The surface this antibody Fv covers is largely polar. It runs from the end of a helix through a short loop onto neighbouring strands, and takes in the N-terminus, the beginning of another helix and a loop near the C-terminus. It belongs to a thiamine-binding protein domain-containing protein from Bacteroidota. Every structure here, and every gain, loss or tie, is a computational estimate rather than a measurement.

Target sequence: MNVSIDISMYPLHKDFETPIKEFIKILRKSDFHTEENGLSTQIFGDYFQIMEFINTNVHKVLLNEKNCIFILKIVTDDRSHHDPNY

Starting Fv: VH: QVQLVQSGAEVKKPGASVKVSCKASGYTFFSLNINWVRQAPGQGLEWMGWIYPYDGQTNYAQKVQGRVTMTADTSTSTAYMDLRSLRSDDTAVYYCARSSAKKRPTSMAVWGQGTTVTVSS VL: DIVMTQTPLSLSVTPGQPASISCKSSQSVDTRSGQSYLYWYLQKPGQPPQLLIYKAEYRHSGVPDRFSGSGSGTDFTLKISRVEAEDVGIYYCMQSTQLPLTFGQGTKVEIK

Here is the predicted structure of the unmutated complex.
């Protein structure tokens, strides 16, 4: 089942930019279609594949972060902005 | 663990039809696109289209529009590609390949072994 | 349709030497977020294609680090830092920015 997942990361310390940049690199390295804005990253594709990816990679971040918030919004269907009609 | 296993080689005459099967295992079949890609002898790869098995939505390459039908049977986890009105230039190896998104597949990481279809008079 | 043009079409390489393959697209294959939906496949003799590089620069699981991809927009490069015997085959670039999905003509890499 295709879904759209919006994910945001909020490290609660003064050096917050470094862990956010590293997490964004992890998301970009995925083989999913992703879209980014200044507040969050959206990931589009199969629910089980995306949730397995999130489960693994968020867990790695939580092992290394003292205080951090992740927010997930899970939306049915693929709601990506697509293909420019050039 | 994830596998796509295709039906065996076919020999056909011009004007006939061929139906190639692609049986999936190791993942939730209906949730991911199945692409069909062909390769004529000594030639490059040509995308023919895809099917999203969940709702049966298809997209076909213009070259084969009107001659191809792609279907999926979720009860057997099997995709099918039916090519009609065969010509000698349809002689090729036909591959199925899985991709991850229904609107824009990002990559084809899992491929079937290929099915040789020979069209000769 | 986005036309993908590979150069060279054939490459003969001494083992252990580098190889470089160019892929040019007739239109940009970048998304609004700046990611390039450009992919590299290797087809070894008698085998189906296998994914090497996704999103222009990321190695698929199990692909050796001697393979690297780079580029953006319309110009992309696959590099092999040291060609080995197992790297023989035909390399294809592919775009997935728009339908139809289109491949380059292929680059045959062989050992001298």
């Amino acid at each position: 089942m295709n879904v759209s997942i919006d994910i945001s990361m909020y490290p609660l310390h003064k050096d917050f930019e470094t862990p956010i940049k590293e997490f964004i690199k992890i998301l970009r390295k995925s083989d999913f279609h992703t879209e980014e804005n200044g507040l969050s990253t959206q990931i589009f594709g199969d629910y089980f594949q995306i949730m397995e990816f999130i489960n693994t990679n968020v867990h790695k971040v939580l092992l290394n972060e003292k205080n951090c918030i992740f927010i997930l919004k899970i939306v049915t269907d693929d709601r990506s902005h697509h293909d420019p009609n050039y | 663990q994830v596998q796509l296993v295709q039906s065996g080689a076919e020999v056909k005459k011009p004007g006939a039809s061929v139906k190639v099967s692609c049986k999936a295992s190791g993942y939730t079949f209906f949730s991911l696109n199945i692409n069909w890609v062909r390769q004529a002898p000594g030639q490059g790869l040509e995308w023919m289209g895809w099917i999203y098995p969940y709702d049966g939505q298809t997209n076909y390459a213009q070259k084969v529009q009107g001659r191809v039908t792609m279907t999926a049977d979720t009860s057997t986890s099997t995709a099918y590609m039916d090519l009609r009105s065969l010509r000698s230039d349809d002689t090729a190896v036909y591959y199925c390949a899985r991709s991850s998104a229904k609107k824009r597949p990002t990559s084809m990481a899992v491929w079937g072994q290929g099915t040789t279809v020979t069209v000769s008079s | 349709d986005i036309v993908m043009t590979q150069t060279p079409l054939s490459l003969s390489v001494t083992p252990g030497q580098p190889a470089s393959i160019s892929c040019k697209s007739s239109q940009s294959v970048d998304t609004r977020s700046g990611q390039s939906y450009l992919y590299w496949y290797l087809q070894k003799p008698g085998q189906p294609p296998q994914l090497l590089i996704y999103k222009a620069e990321y190695r698929h699981s199990g692909v050796p680090d001697r393979f690297s991809g780079s580029g953006s927009g319309t110009d992309f490069t696959l590099k092999i830092s040291r060609v080995e015997a197992e790297d023989v085959g035909i390399y294809y670039c592919m775009q997935s920015t728009q339908l139809p999905l289109t491949f380059g003509q292929g680059t045959k890499v062989e050992i001298k």

Numbering is sequential along each chain, with no antibody scheme applied. Binder residues carry VH or VL, and all others are the target's.

In trial 1, VH Tyr52→Arg + VH Ser107→Glu + VL Arg32→Lys was predicted to bind far more weakly than the start. VH Tyr52 had hydrogen-bonded to Asn2 and VH Ser107 to Asp31, while VL Arg32 only grazed His81. The variant could not be placed reliably, so its contacts are unknown. A glutamate facing Asp31 would plausibly be repelled, though losing the tyrosine may also have mattered.

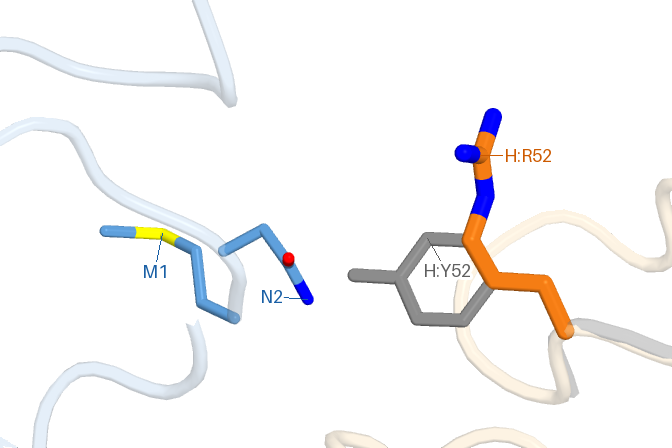
VH Tyr52→Arg laid onto the earlier pose near Met1 and Asn2, with the old side chain gray, the new one orange and target residues blue. Here and below, any dashes link polar atoms that lie close in one sampled model; only those that persist from model to model count as bonds in the text.

After VH Ala101→Tyr + VH Ser107→Tyr in trial 2, predicted binding deteriorated sharply. Both original CDR-H3 residues were small, the alanine lying lightly against Asn2 and Gly45 and the serine bonding to Asp31. Again no trustworthy complex emerged. There may have been too little room for one or both rings.

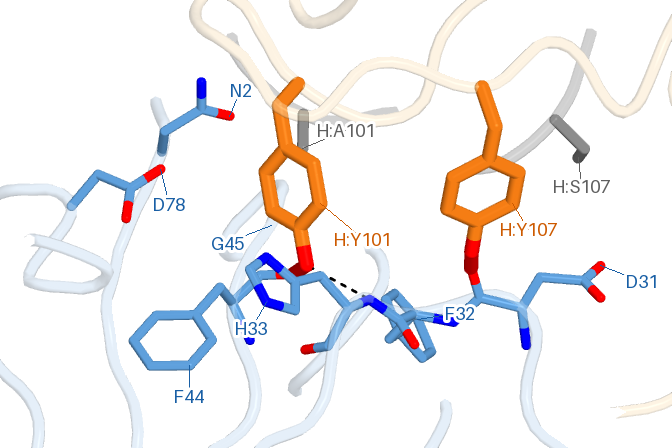
VH Ala101→Tyr + VH Ser107→Tyr, with Asn2, Asp31, Phe32 and Gly45.

Introducing VH Leu32→Tyr + VH Lys103→Tyr in trial 3 left the computed affinity about unchanged, so the start was kept. VH Tyr32 retained the leucine's packing against Gln49 but not Asp46. VH Tyr103 rested against Asp78 and His81, without the lysine's hydrogen bond to the Asp78 backbone. The Fv shifted, gaining a salt bridge from VL Arg32 to Glu35 and losing one from VH Lys102 to Asp77. These trades may have cancelled out.

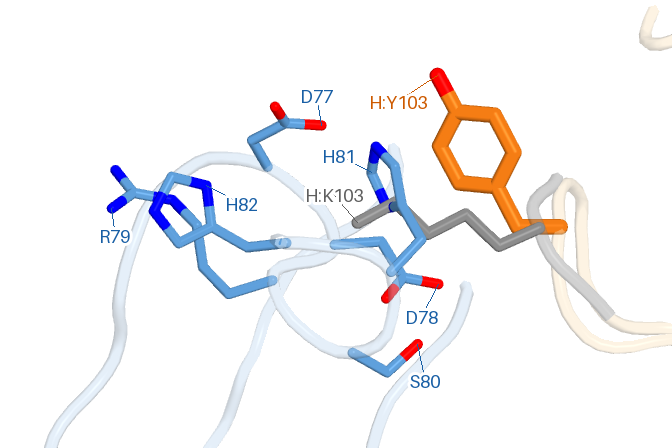
VH Lys103→Tyr beside the target stretch from Asp77 to His82.

Taken as a set, trial 4's VH Leu32→Tyr + VH Lys102→Gly + VH Lys103→Tyr appeared to favor modelled binding strongly, and it became the best design so far. In a shifted pose, VH Tyr32 hydrogen-bonded to Gln49, while VH Tyr103 lay against His81 and bonded to Asp78 through its own backbone. VH Tyr52 exchanged its bonds to Asn2 for one to the Met1 backbone. VH Gly102 kept the main-chain bond to Asn2 but gave up the Asp77 salt bridge.

Only the glycine separated this variant from trial 3, so it earns the credit in this background. Removing a long side chain and freeing the backbone probably let CDR-H3 settle more comfortably.

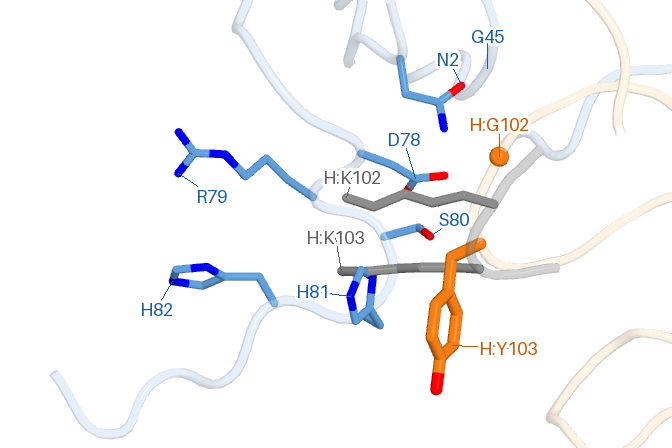
VH Lys102→Gly + VH Lys103→Tyr, with Asn2, Gly45, Asp78 and His81.

Against that new best, VH Tyr52→Gln + VH Gly102→Gln in trial 5 was predicted to be far weaker. VH Tyr52 had covered Met1 and Asn2 and bonded to Asp46 and the Met1 backbone, whereas glutamine held no lasting contact. VH Gln102 lost the main-chain bond to Asn2 and merely brushed its surroundings as the pose moved. Both the missing ring and the added bulk in CDR-H3 are likely culprits.

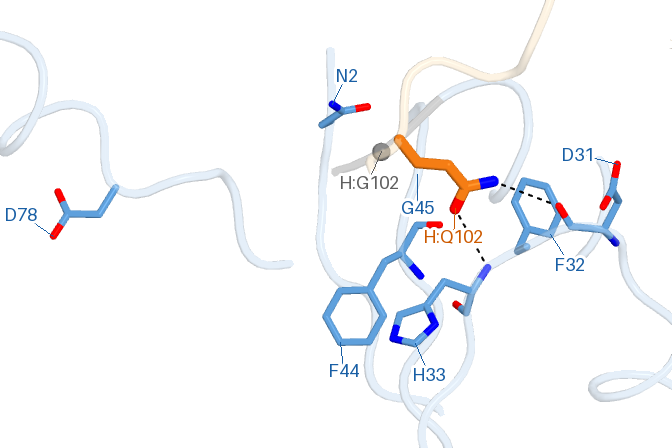
VH Gly102→Gln, with Asn2, Phe32, His33, Phe44 and Gly45.

Modelled binding deteriorated in trial 6 after VH Tyr103→Gly + VH Thr106→Tyr. The threonine had bonded to both the side chain and backbone of Asp31 while nestling against Phe32 and His33, a job suited to a short residue with a hydroxyl and a methyl. Neither replacement kept a steady contact, and the Fv shifted. Tyrosine's hydroxyl probably sits too far out to stand in for threonine's.

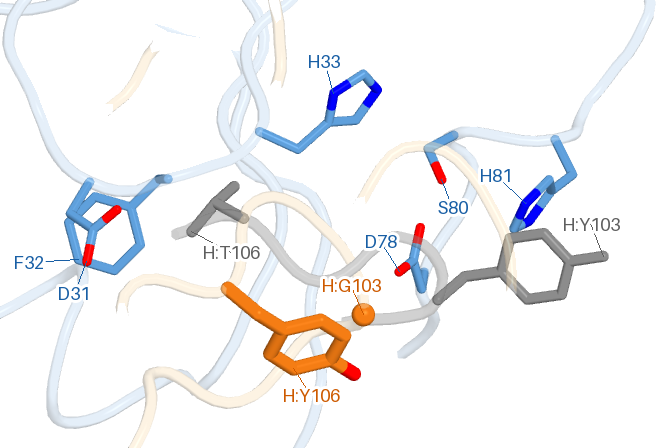
VH Tyr103→Gly + VH Thr106→Tyr, with Asp31, Phe32, His33, Asp78 and His81.

Trial 7 introduced VH Ser31→Asp + VH Tyr103→Asp, which greatly decreased the predicted affinity. In CDR-H1, a hydrogen bond to Asp46 gave way to two negative charges close together. VH Asp103 lost the contacts with Asp78 and His81 and only skimmed Ser80. Both sites face aspartates, which likely made carboxylates a poor match.

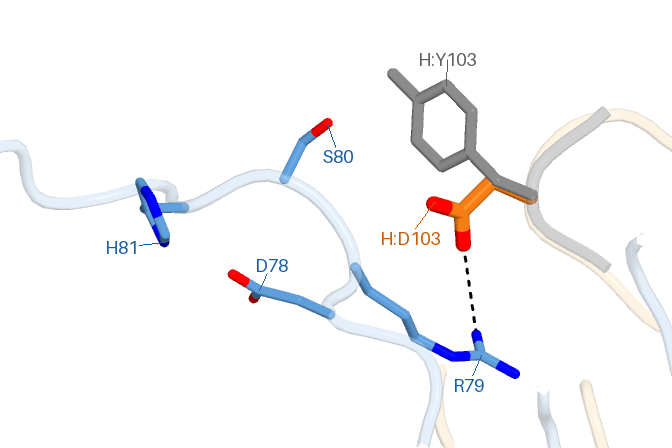
VH Tyr103→Asp beside Asp78, Arg79, Ser80 and His81.

As a pair, VH Tyr103→Trp + VL Gln35→Tyr in trial 8 appeared to disfavor computed binding. Tryptophan leaned on Asp78 but lost the His81 packing and the backbone bond. VL Tyr35 traded a bond to Thr34 for one to Glu36 and packed broadly, and its CDR-L1 neighbours picked up Glu35. Those gains evidently did not compensate, perhaps because VH Arg104 and VH Ser107 also lost hydrogen bonding.

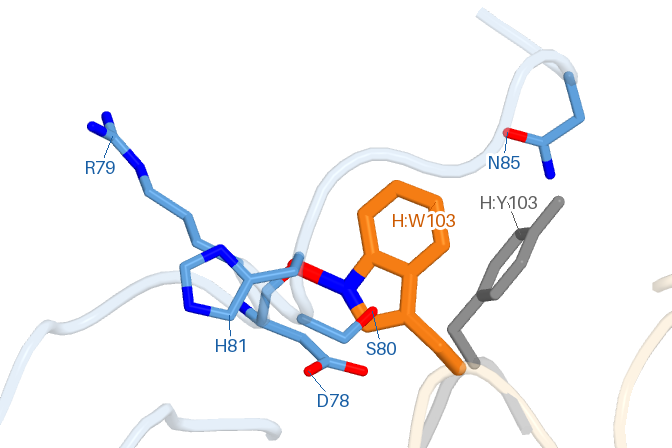
VH Tyr103→Trp, with Asp78, Ser80, His81 and Asn85.

In trial 9, VH Ser31→Asn + VL Tyr37→Ser was modelled as far weaker than the best design so far. Asparagine lost the serine's bond to Asp46, although its backbone reached Gln49. VL Tyr37 had lain against His33 and bonded to both the backbone and side chain of Thr34. Serine did none of this, presumably because it was too short to span the gap.

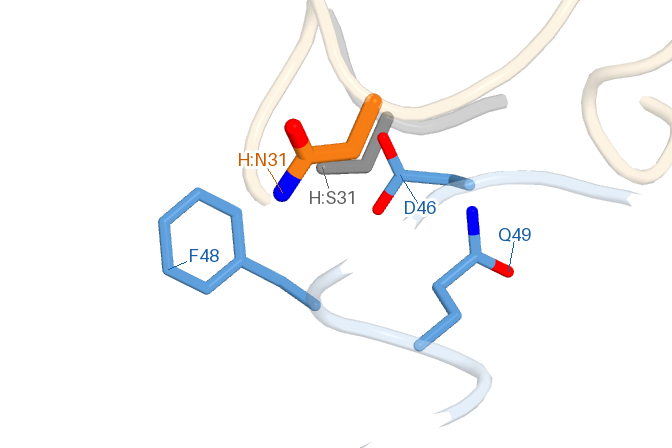
VH Ser31→Asn, with Asp46, Phe48 and Gln49.

After VH Phe30→Thr + VH Ser31→Gly in trial 10, predicted binding improved, and both edits were carried forward. Phenylalanine had packed against Phe48 and serine had bonded to Asp46, yet their replacements hardly touched the target. Elsewhere, VH Tyr52 regained its bond to the Asn2 backbone and VH Ser107 lost a main-chain bond to Asp31. The contacts do not really explain the gain, though a slimmer CDR-H1 may have helped its neighbours seat.

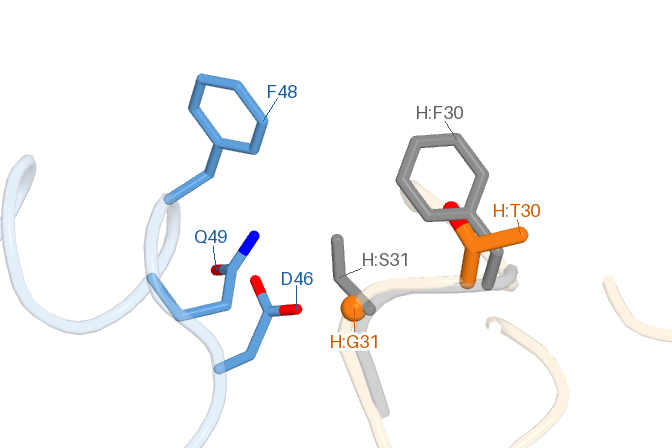
VH Phe30→Thr + VH Ser31→Gly, with Asp46, Phe48 and Gln49.

Putting VH Gly31→Arg + VH Tyr54→Val + VH Ala101→Tyr into that design in trial 11 decreased its expected affinity steeply. Arginine formed a salt bridge with Asp46, and VH Tyr101 packed against Asn2 and Asp46. However, VH Val54 and VH Tyr52 no longer packed against Met1, and both VH Tyr52 and VH Gly102 lost their bonds to Asn2. The hold on the N-terminus may have been worth more than the new charge pair.

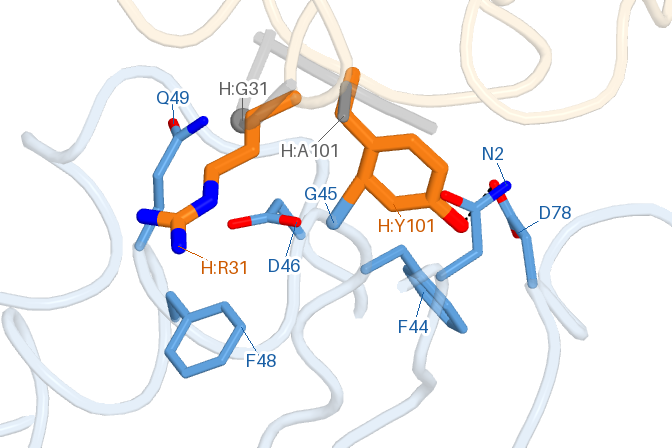
VH Gly31→Arg + VH Ala101→Tyr, with Asn2, Asp46, Phe48 and Gln49.

Taken together, trial 12's VH Ser107→Gly + VL Ser33→Tyr appeared to disfavor binding in the model. Tyrosine extended the existing Glu36 contact to Asn37, but glycine had no hydroxyl to offer Asp31, and VH Tyr52 lost its bond to the Asn2 backbone. The extra packing probably could not repay those polar contacts.

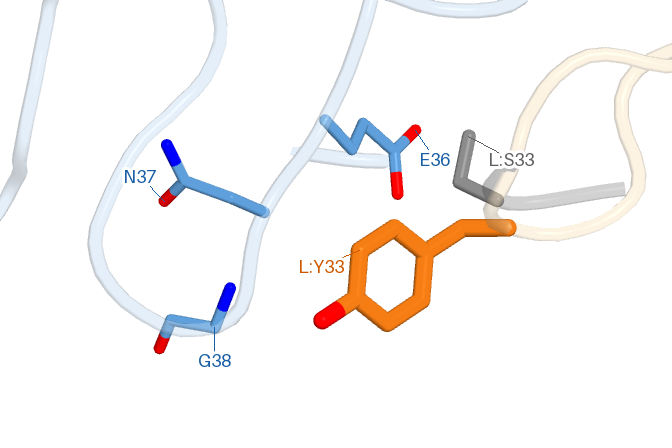
VL Ser33→Tyr beside Glu36, Asn37 and Gly38.

VH Gly31→Lys + VH Arg104→Ser, in trial 13, was computed to be weaker than the best design so far. Lysine lay against Asp46 and Phe48 without forming a salt bridge. Arginine had spanned His33 and His81 and hydrogen-bonded to Ser80, whereas serine scarcely reached His33. VH Tyr103 also lost its backbone bond to Asp78, suggesting that the long side chain helped brace the loop.

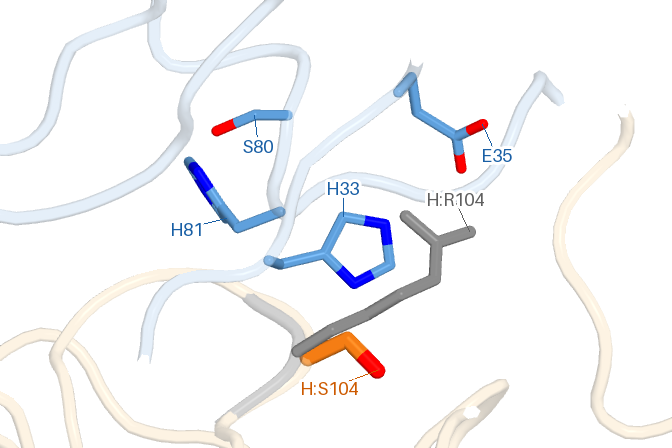
VH Arg104→Ser, with His33, Glu35, Ser80 and His81.

Following VH Tyr52→Ser + VH Arg104→Phe in trial 14, predicted binding deteriorated badly. Serine kept none of the tyrosine's contacts with Met1, Asn2 and Asp46. Phenylalanine still packed against both histidines but had no donors for Ser80. As in trial 5, a smaller polar residue seemed unable to replace VH Tyr52, though its share of the loss is unknown.

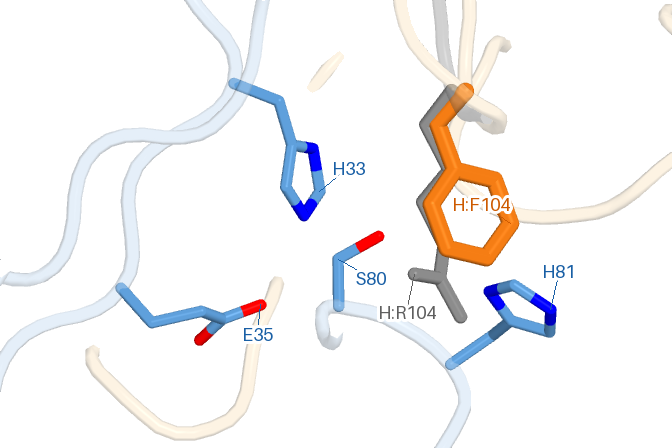
VH Arg104→Phe, with His33, Glu35, Ser80 and His81.

Introducing VH Tyr52→Trp + VH Tyr54→Lys + VL Tyr37→Leu in trial 15 greatly lowered the modelled affinity. The edits removed both CDR-H2 tyrosines over Met1 along with the one serving His33 and Thr34. With no dependable pose, the cause is uncertain, but neither tryptophan nor leucine reproduces a ring tipped with a hydroxyl.

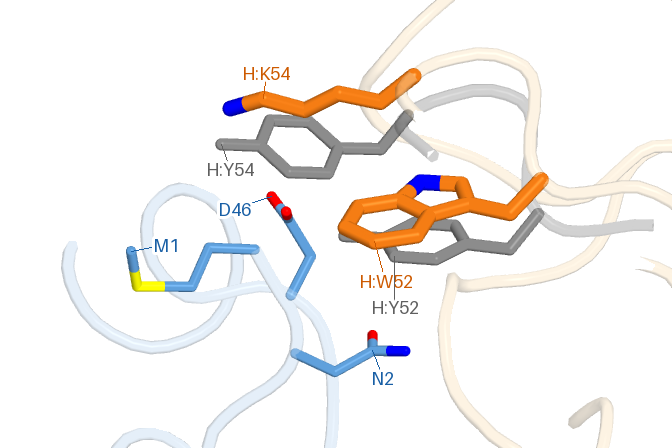
VH Tyr52→Trp + VH Tyr54→Lys, with Met1, Asn2 and Asp46.

As a group, trial 16's VH Tyr103→Thr + VH Thr106→Met + VL Thr31→His appeared to disfavor predicted binding strongly. VH Thr103 bonded to Asp78 but left His81, and VL His31 reached the target's His33 where threonine had only grazed Thr34 and Glu35. Methionine lost all of VH Thr106's contacts around Asp31, and VH Arg104 loosened its hold on Ser80 and His81. A new salt bridge from VL Arg32 to Glu35 apparently could not offset this.

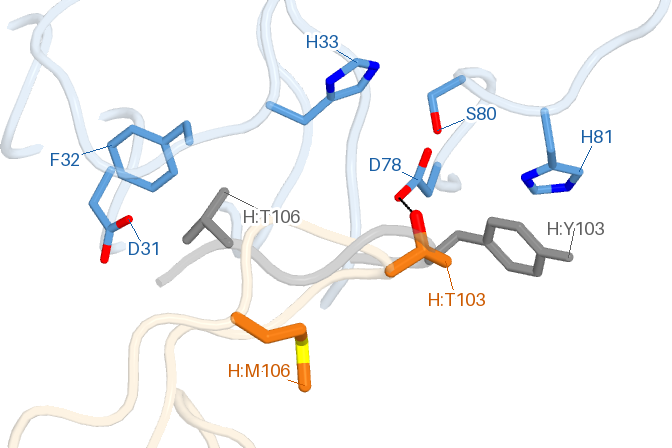
VH Tyr103→Thr + VH Thr106→Met, with Asp31, Phe32, His33, Asp78 and His81.

In trial 17, VH Gly31→Asn + VH Tyr103→Ser + VL Lys55→Tyr was predicted to be far weaker than the best design so far. VL Lys55 had bonded to the backbone of Arg28, Ser30 and Phe32, where carbonyls at a helix end suit an ammonium group. Tyrosine is unlikely to mimic that, and the ring against His81 was gone too. No convincing placement was found, so this remains inference.

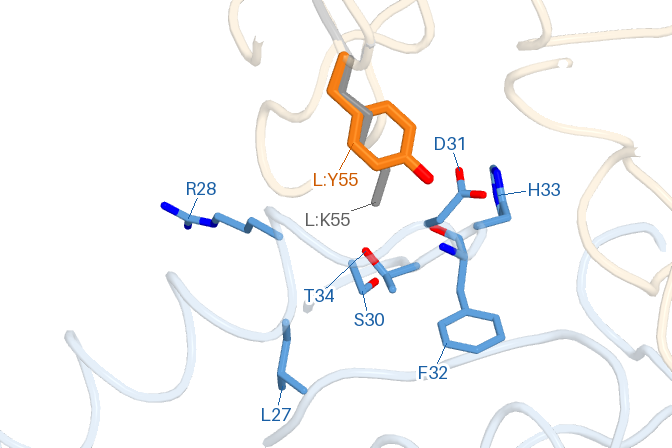
VL Lys55→Tyr laid onto the earlier pose, with Arg28, Ser30, Asp31 and Phe32.

After VH Tyr103→Gly + VH Thr106→Ala + VL Ser33→Asn in trial 18, computed binding deteriorated severely. Asparagine added bonds to the backbone of Thr34 and Glu36, but glycine lost Asp78 and His81, and alanine made no stable contact. VH Ser100 took over bonding to Asp31 without rescuing the design. The contacts do not make clear why this fared worse than the similar trial 6.

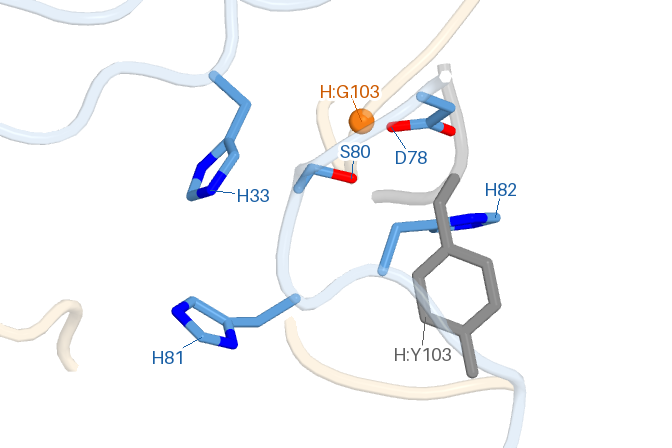
VH Tyr103→Gly, with His33, Asp78, Ser80 and His81.

The best design overall came from trial 10. It carried VH Phe30→Thr + VH Ser31→Gly + VH Leu32→Tyr + VH Lys102→Gly + VH Lys103→Tyr, had a confidently modelled interface, and was predicted to bind far better than the start.

Final Fv: VH: QVQLVQSGAEVKKPGASVKVSCKASGYTFTGYNINWVRQAPGQGLEWMGWIYPYDGQTNYAQKVQGRVTMTADTSTSTAYMDLRSLRSDDTAVYYCARSSAGYRPTSMAVWGQGTTVTVSS VL: DIVMTQTPLSLSVTPGQPASISCKSSQSVDTRSGQSYLYWYLQKPGQPPQLLIYKAEYRHSGVPDRFSGSGSGTDFTLKISRVEAEDVGIYYCMQSTQLPLTFGQGTKVEIK

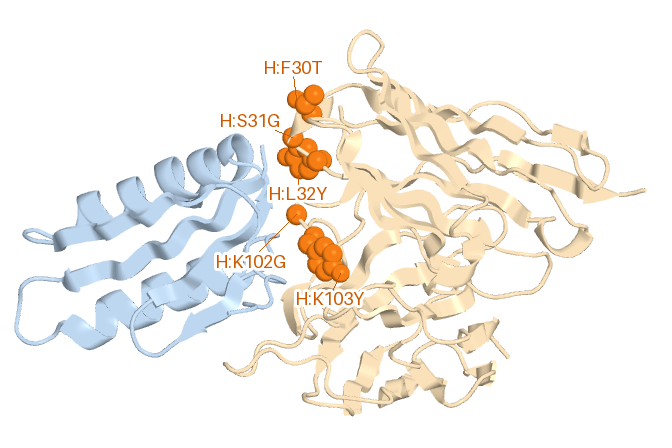
The whole final complex, with the target pale blue, the binder pale orange and side chains that differ from the start as orange spheres.

For this target, the predictions favor a closely fitted CDR-H3: flexible VH Gly102 by Asn2, aromatic VH Tyr103 against His81, long VH Arg104 donating bonds to Ser80, and the small hydroxyl residues VH Thr106 and VH Ser107 at Asp31. Around it they favor tyrosines, with VH Tyr52 and VH Tyr54 over the N-terminus, VH Tyr32 at Gln49 and VL Tyr37 at His33 and Thr34, plus VL Lys55 at the helix end. Only VH Gly102 was isolated by a comparison, so the other preferences rest on contacts and combined edits.

The predictions argue against acidic side chains facing Asp31, Asp46 or Asp78, against bulk in place of VH Gly31, VH Ala101 or VH Gly102, and against buying a new salt bridge or extra CDR-L1 packing at the expense of the CDR-H2 and CDR-H3 contacts.